Fitting an antibody to an archaeal glycogen-binding domain

A surface that mixes aromatic rings, acidic side chains and exposed loop backbone poses a chemical problem: a binder must cover its nonpolar parts while compensating polar groups for the water they lose. Here that surface belongs to an AMP-activated protein kinase glycogen-binding domain-containing protein from a Thermoplasmatota archaeon. All structures and binding outcomes described here are computed, not measured.

Target sequence: MGRKGYKMKEDTVVFILEDHLDADEVFVVGNFMGWESGEKDWRMELVDGHWELEVEKDRLSGGFDEFTFVVDGEWLDADKDAENVNYCAGHGYRYVIE

Starting antibody Fv: VH: EVQLVESGGGLVQPGGSLRLSCAASGFTFRSYIDHWVRQAPGKGLEWVASIYVNYGDTYYADSVKGRFTISADTSKNTAYLQMNSLRAEDTAVYYCARDSGINMEYWGQGTLVTVSS VL: DIQMTQSPSSLSASVGDRVTITCRASQRVDRNDEVAWYQQKPGKAPKLLIYSDSNLLSGVPSRFSGSRSGTDFTLTISSLQPEDFATYYCQQYDYGPQLTFGQGTKVEIK

Predicted starting complex, target first:
Amino acid sequence: MGRKGYKMKEDTVVFILEDHLDADEVFVVGNFMGWESGEKDWRMELVDGHWELEVEKDRLSGGFDEFTFVVDGEWLDADKDAENVNYCAGHGYRYVIE
Amino acid sequence: EVQLVESGGGLVQPGGSLRLSCAASGFTFRSYIDHWVRQAPGKGLEWVASIYVNYGDTYYADSVKGRFTISADTSKNTAYLQMNSLRAEDTAVYYCARDSGINMEYWGQGTLVTVSS
Amino acid sequence: DIQMTQSPSSLSASVGDRVTITCRASQRVDRNDEVAWYQQKPGKAPKLLIYSDSNLLSGVPSRFSGSRSGTDFTLTISSLQPEDFATYYCQQYDYGPQLTFGQGTKVEIK
Repeated sequence: MGRKGYKMKEDTVVFILEDHLDADEVFVVGNFMGWESGEKDWRMELVDGHWELEVEKDRLSGGFDEFTFVVDGEWLDADKDAENVNYCAGHGYRYVIE
Repeated sequence: EVQLVESGGGLVQPGGSLRLSCAASGFTFRSYIDHWVRQAPGKGLEWVASIYVNYGDTYYADSVKGRFTISADTSKNTAYLQMNSLRAEDTAVYYCARDSGINMEYWGQGTLVTVSS
Repeated sequence: DIQMTQSPSSLSASVGDRVTITCRASQRVDRNDEVAWYQQKPGKAPKLLIYSDSNLLSGVPSRFSGSRSGTDFTLTISSLQPEDFATYYCQQYDYGPQLTFGQGTKVEIK
């Protein structure tokens, strides 16, 4: 039972997606970057059998942050069984960073 | 090209029931939310209900909770709105709309429901 | 529940005018701080213009823009065109079960 989609480091956040390994492109989208998909700074890389993106913590809002992944143009639902998931009315499930 | 088409509207007496359908075609994504949004004659837009097809979760406006049921049959690419205990204030054009991640990007043309004695 | 108050309720303008429509949320909600804007012409379904406050949908003309300041959300048309005469709605998402539309702003030809 744990938080999914990211890990906190001392000065950075690592976004992690552990499936869709056959995708062409995976992006992070969140409130901290305006929810616009396809932004090059938020493109993930396939590393050691999973998708990763490491960014500086100051790229986040510093408050309550939400995010998900866009896989080949398809917006993913957060795993609703994870501890860090909220429902956004009309948009579905999003991961939360606290 | 993508399309949503509503059907099932009509005239019904107060206390009656009606079932609306929203047939979808041309869509390729399997994760989406279908909404019903209504508009009374000469009035603004009012959200009615949503179904998150991937998980089956449903949500309702307080004004219809307990009377309306949203559902979907993904094998037929169709969403439904079962409306029971209809009231005059339910008179509206009912739109279905689909959110594939960015908001209600896709809309049908609407179907008119008239609740009148 | 968040209420969205749209102003003005109607306006008259000429082709070429700059038009500004405002929505105000009744309170700030950290989790549901997104607004979408829709255009609706008579007898037609609404059309999404802007999502997440300021992101233009593909194919929407660049004369449309959205912005926010606190609980105030603004749709701007920098130079009104004949096809822009319509009713405009804002919509805010809320954490919890409710979606909320503003009451609409009718933009009419002067």

The prefixes H: and L: mark the antibody's heavy and light chains, and unprefixed residues belong to the target. Numbering is sequential along each chain. Each trial makes a substitution in the current lead, the best design so far, and only improvements are carried forward.

What is the verdict on H:Y52D, in CDR-H2? It is predicted to be beneficial and gives a new lead. H:Tyr52 rests against Asp77, Gly92 and Tyr93, whereas aspartate gives up that packing and sits near the like charge of Asp77. These local changes do not explain the gain. Elsewhere, L:Asn32 picks up contact with Asn31, and L:Tyr95 loosens from Asn86.

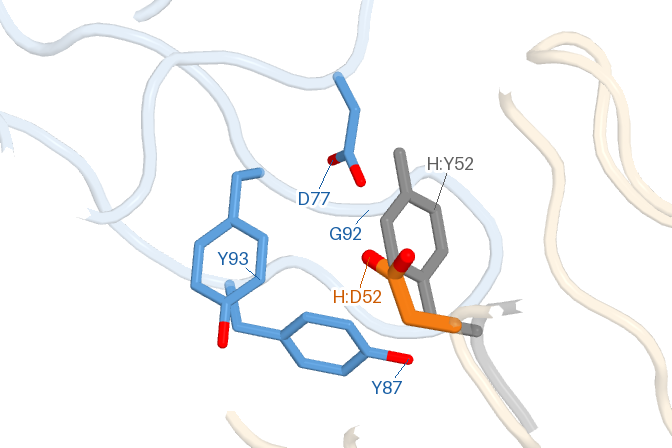
H:Y52D is shown with the old side chain in gray, the new one in orange, and target residues Asp77, Tyr87, Gly92 and Tyr93 in blue. Throughout, dashed lines are the polar contacts of just the one model drawn; the description keeps to bonds found in a majority of the models.

What consequence does L:G96K, in CDR-L3, have for binding? Predicted binding becomes much weaker. L:Gly96 only grazes Tyr87 and Ala89, and the lysine variant cannot be placed reliably on the target. The loop may need glycine's small size or backbone freedom.

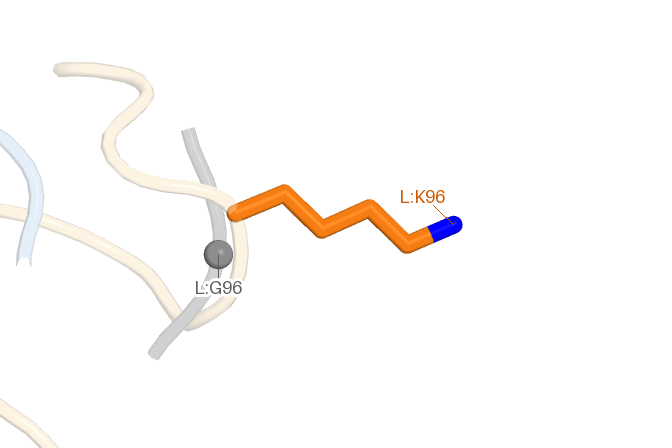
L:G96K is shown with the variant laid onto the earlier design's pose.

True or false: with H:G101E, in CDR-H3, the antibody no longer binds as well as the current lead. True, it is predicted to bind less well. The backbone of H:Gly101 hydrogen-bonds to His91. Glutamate lies against His91 and Asp77 and bonds to the latter's backbone, but brings negative charges together. That repulsion may outweigh the added contacts, and L:Arg31 also loses its packing against Phe64.

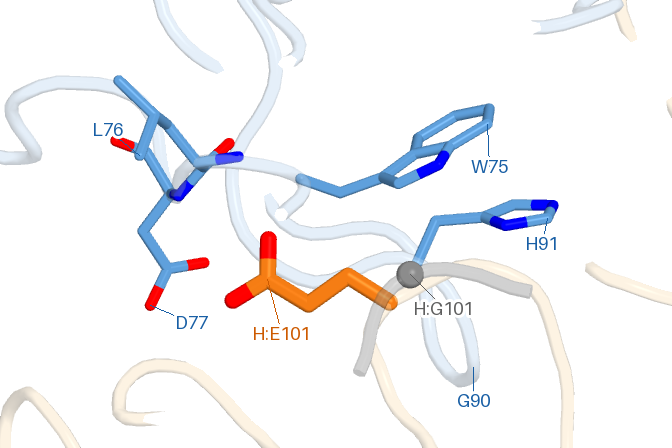
H:G101E is shown with Trp75, Leu76, Asp77 and His91.

What is the verdict on H:Y55D, in CDR-H2? It is predicted to be strongly detrimental. H:Tyr55 lies across Asp77, Lys80 and Tyr93 and hydrogen-bonds to the backbone of Ala78 and Lys80. The variant yields no trustworthy complex, but aspartate is probably too short to do either job and adds charge beside an acidic loop.

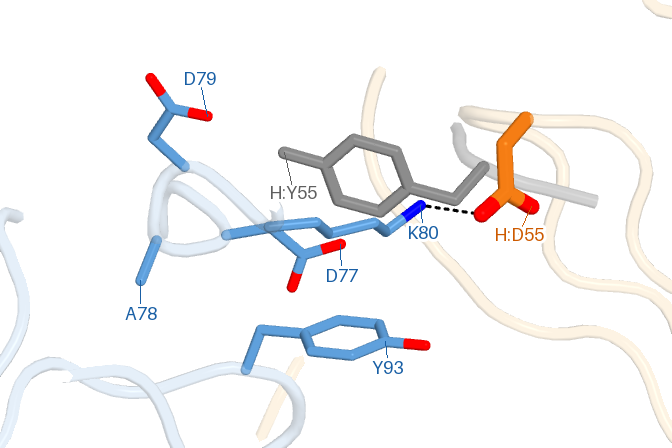
H:Y55D is shown with Asp77, Ala78, Lys80 and Tyr93.

What does H:Y55L, at the same position, do to binding? Modelled binding becomes much weaker, and again no dependable arrangement emerges. Leucine is uncharged and can pack, but lacks tyrosine's flat ring and hydroxyl. Together with the aspartate result, this suggests that the site rewards tyrosine's combination of reach, packing and hydrogen bonding.

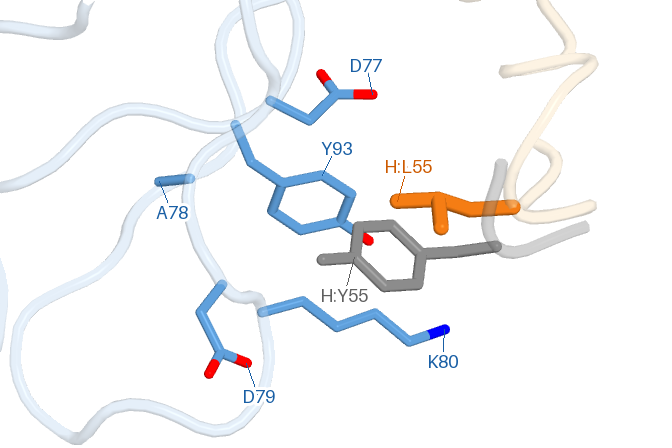
H:Y55L is shown with Asp77, Ala78, Lys80 and Tyr93.

True or false: with L:L99F, in CDR-L3, the antibody no longer binds as well as the current lead. True, it is predicted to bind far less well. L:Leu99 sits against Ala89, while the phenylalanine variant has no well-defined binding position. A larger, rigid ring may not fit against this target loop.

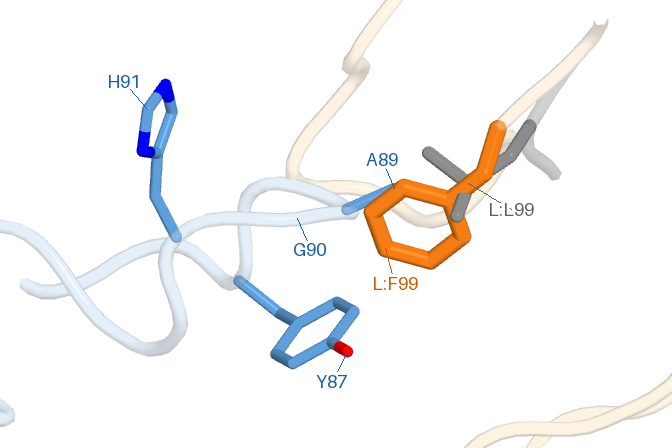
L:L99F is laid onto the earlier design's pose, with Tyr87, Ala89, Gly90 and His91.

What is the verdict on L:Y51F, in the framework? It is predicted to be detrimental. L:Tyr51 brushes Trp35, Glu36 and Ser37, and without the hydroxyl only a faint contact with Trp35 remains. L:Glu34 and L:Ser52 also stop packing against Trp35, as does L:Asn32 against Asn31. The hydroxyl may therefore help seat the surrounding light-chain surface.

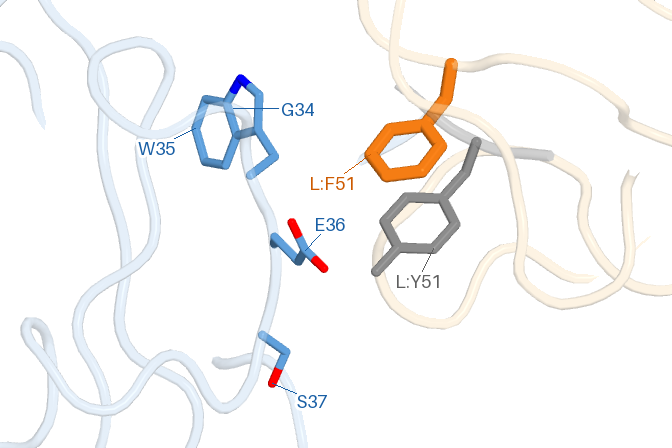
L:Y51F is shown with Gly34, Trp35, Glu36 and Ser37.

What consequence does H:I33S, in CDR-H1, have for binding? Predicted binding becomes weaker. H:Ile33 covers His91 and Gly92, whereas serine only just reaches Tyr87. The shorter side chain probably leaves space unfilled, a cost apparently not repaid by a new hydrogen bond from L:Glu34 to His91 or by L:Tyr93 settling against Gly90.

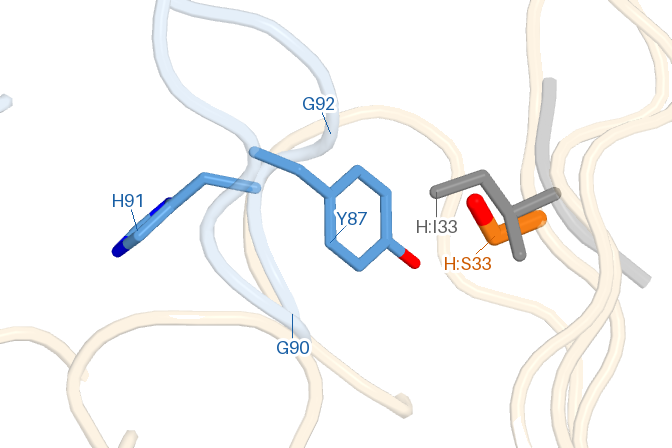
H:I33S is shown with Tyr87, Gly90, His91 and Gly92.

True or false: with H:G101L, in CDR-H3, the antibody no longer binds as well as the current lead. False; it is predicted to bind better, and this variant becomes the lead. Where glycine offers a backbone hydrogen bond to His91, leucine nestles among Trp75, Leu76, Asp77 and His91. His91 also gains hydrogen bonds from L:Glu34 and the H:Ile102 backbone, though it loses packing with H:Ile33. Given the glutamate result, the benefit plausibly comes from filling this space without adding negative charge.

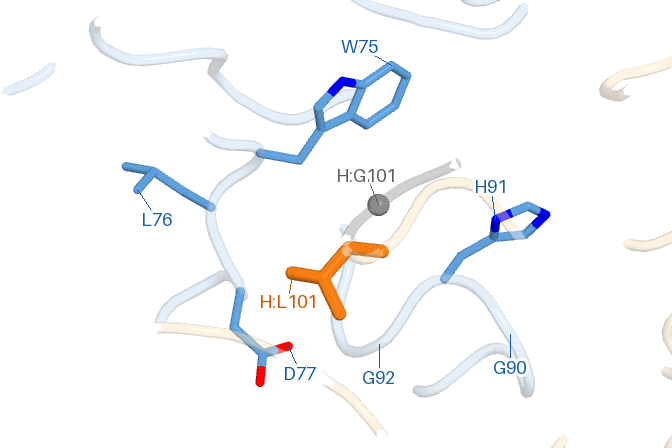
H:G101L is shown with Trp75, Leu76, Asp77 and His91.

What is the verdict on H:D52F, in CDR-H2? It is predicted to be detrimental. Phenylalanine removes the like charge near Asp77 and lies against Tyr87, Gly92 and Tyr93. However, H:Ile33 loses its packing with Tyr87, and H:Asp99 with Gly90. Tyrosine also fares worse than aspartate here, so a bulky six-membered ring may disturb its neighbours.

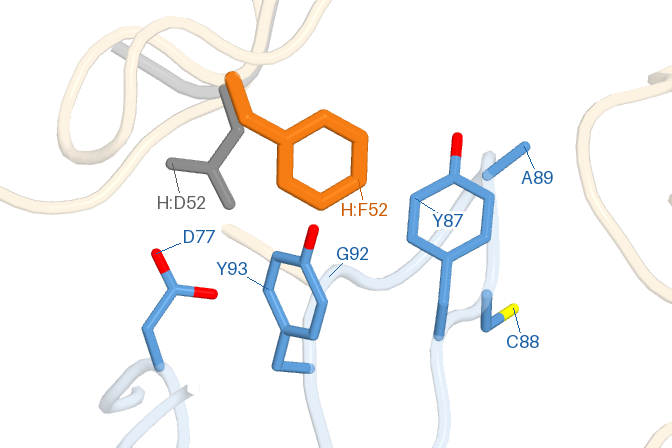
H:D52F is shown with Asp77, Tyr87, Gly92 and Tyr93.

What does L:E34N, in CDR-L1, do to binding? Predicted binding is essentially unchanged, so glutamate stays. L:Glu34 packs against Trp35, hydrogen-bonds to Trp35 and His91, and forms a salt bridge with Arg94. Asparagine merely skims Trp35. Relief of glutamate's repulsion with nearby Glu66 might offset these losses, but the contacts do not settle the matter.

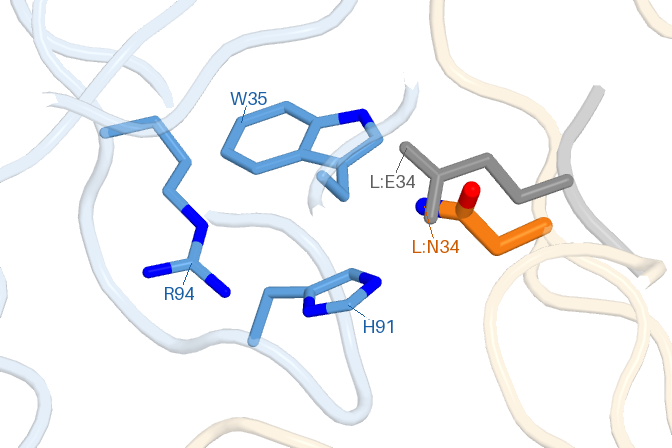
L:E34N is shown with Trp35, His91 and Arg94.

True or false: with H:D52E, in CDR-H2, the antibody no longer binds as well as the current lead. False; it is expected to bind about as well, and aspartate stays. The longer glutamate reaches Tyr87 and Tyr93, and H:Asn54 gains a hydrogen bond to Asp77. The like charge near Asp77 persists, and the added contacts bring no clear advantage.

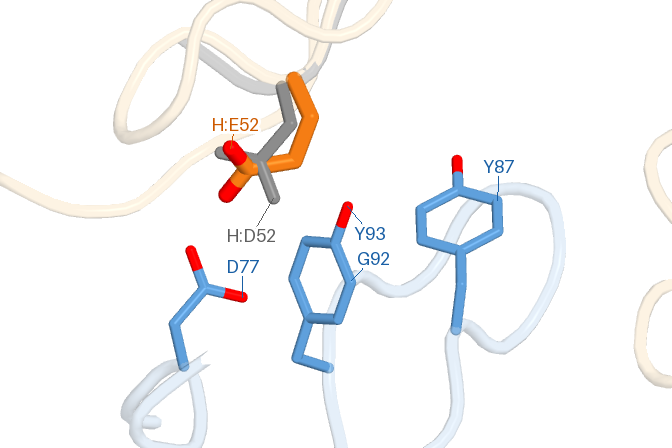
H:D52E is shown with Asp77, Tyr87, Gly92 and Tyr93.

What is the verdict on L:Y95A, in CDR-L3? It is predicted to be neutral and is not kept. In the current lead, L:Tyr95 makes only glancing contact with Asn86, and alanine is similarly marginal against Tyr87. A ring so loosely engaged probably has little to lose.

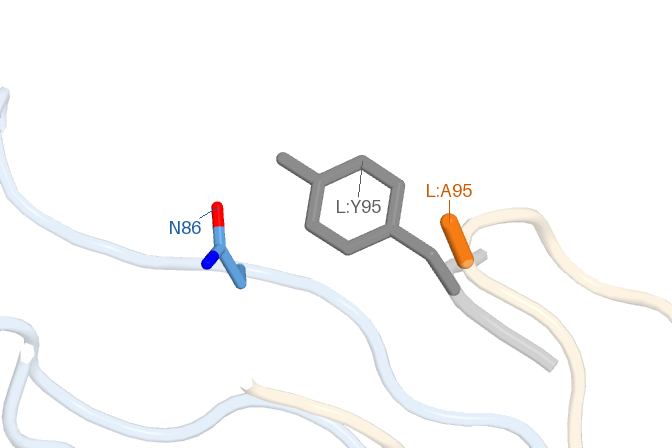
L:Y95A is shown with Asn86.

What consequence does H:I33N, in CDR-H1, have for binding? Practically none is predicted, so isoleucine stays. H:Ile33 now rests against Tyr87; asparagine instead hydrogen-bonds to it and contacts Gly90. H:His35 also meets Gly90, and H:Asp99 bonds to His91. Asparagine may have enough reach to trade packing for polar contacts where serine, tried in an earlier lead, does not.

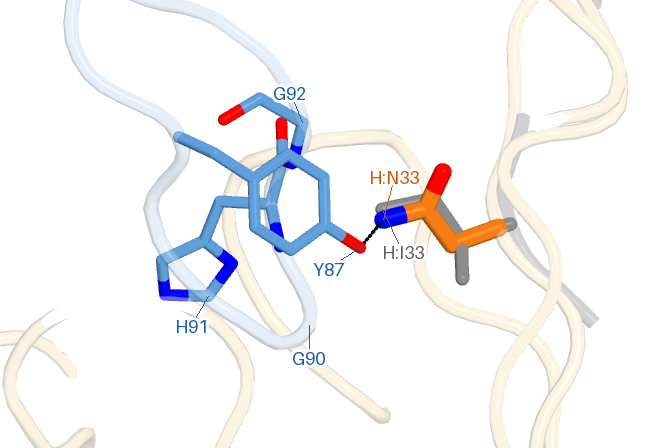
H:I33N is shown with Tyr87, Gly90, His91 and Gly92.

True or false: with L:D94G, in CDR-L3, the antibody no longer binds as well as the current lead. False; predicted binding improves, and the substitution is kept. L:Asp94 has no persistent target contact, whereas glycine pairs its backbone with that of Ala89 through a hydrogen bond. Glycine's flexibility may permit this approach. L:Asn32 also bonds to the Phe64 backbone and L:Glu34 no longer lies close to Glu66, although H:Ile102 loses its bond to His91.

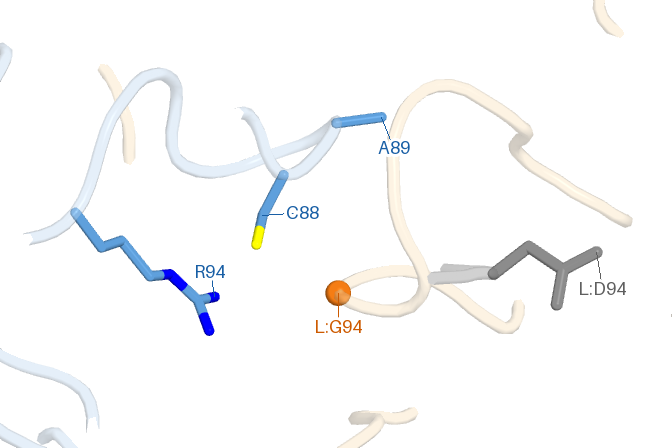
L:D94G is shown with the old binder laid onto the new pose, beside Cys88, Ala89 and Arg94.

What is the verdict on L:Y93S, in CDR-L3? It is predicted to be beneficial and joins the lead. L:Tyr93 leans on Gly90 and His91, while serine keeps contact with His91 and adds a hydrogen bond to it. The H:Ile102 backbone regains its bond to His91, though L:Pro97 loses packing with Tyr87. A hydroxyl on a short side chain seems better placed to engage the histidine.

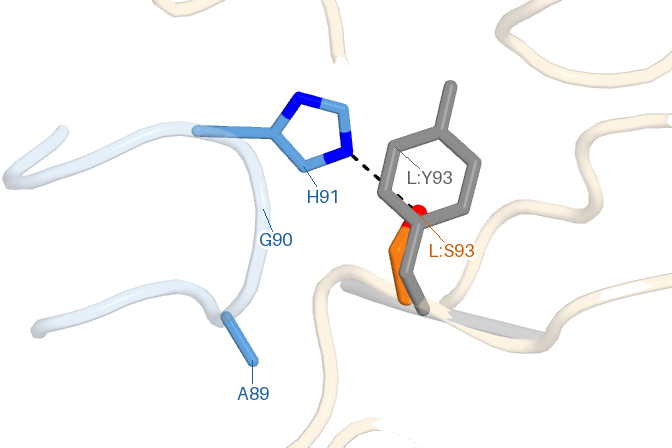
L:Y93S is shown with Ala89, Gly90 and His91.

What does H:D52H, in CDR-H2, do to binding? Computed binding stays about the same, and aspartate remains. Histidine replaces the like-charge pairing with a hydrogen bond to Asp77 and packs against Asp77 and Tyr93. H:Arg30 bonds to His20 and H:Ser31 to Asp77, but the H:Ile102 backbone bond to His91 disappears. These changes may cancel out.

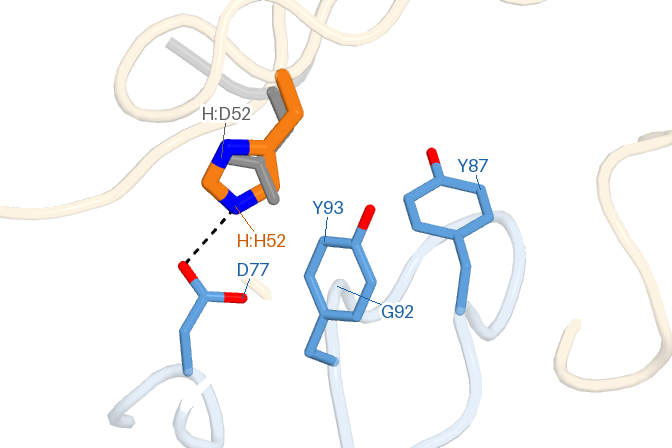
H:D52H is shown with Asp77, Tyr87, Gly92 and Tyr93.

The best design overall combines H:Y52D, H:G101L, L:D94G and L:Y93S. It is predicted to bind far better than the starting antibody, with a confidently modelled interface.

Final sequence: VH: EVQLVESGGGLVQPGGSLRLSCAASGFTFRSYIDHWVRQAPGKGLEWVASIDVNYGDTYYADSVKGRFTISADTSKNTAYLQMNSLRAEDTAVYYCARDSLINMEYWGQGTLVTVSS VL: DIQMTQSPSSLSASVGDRVTITCRASQRVDRNDEVAWYQQKPGKAPKLLIYSDSNLLSGVPSRFSGSRSGTDFTLTISSLQPEDFATYYCQQSGYGPQLTFGQGTKVEIK

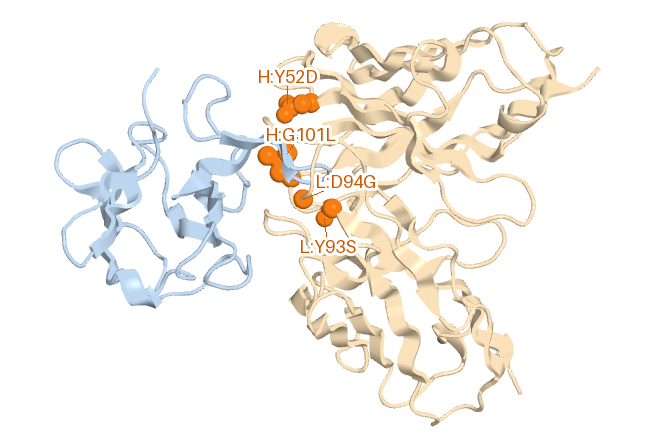
The final complex is shown with the target in pale blue, the binder in pale orange, and the side chains that differ from the start as orange spheres.

The predictions favor a binder that fits closely around Ala89, Gly90 and His91. In CDR-L3, that means small residues: L:Ser93 bonds to His91, while L:Gly94 and L:Gly96 bond to the Ala89 backbone. Moderate nonpolar side chains complete the fit, with L:Leu99 against Ala89 and H:Leu101 spanning Trp75, Leu76, Asp77 and His91. Tyrosine is favored at H:55, where it combines packing with bonds to the target backbone, and at L:51, where its hydroxyl appears to support contacts around Trp35.

Other positions allow more choice. H:52 accepts polar aspartate, glutamate or histidine, H:33 isoleucine or asparagine, L:34 glutamate or asparagine, and L:95 tyrosine or alanine. The predictions argue against tyrosine or phenylalanine at H:52, glutamate at H:101, serine at H:33 and phenylalanine at L:51. They argue most strongly against replacing H:Tyr55 with aspartate or leucine, and against enlarging L:Gly96 to lysine or L:Leu99 to phenylalanine.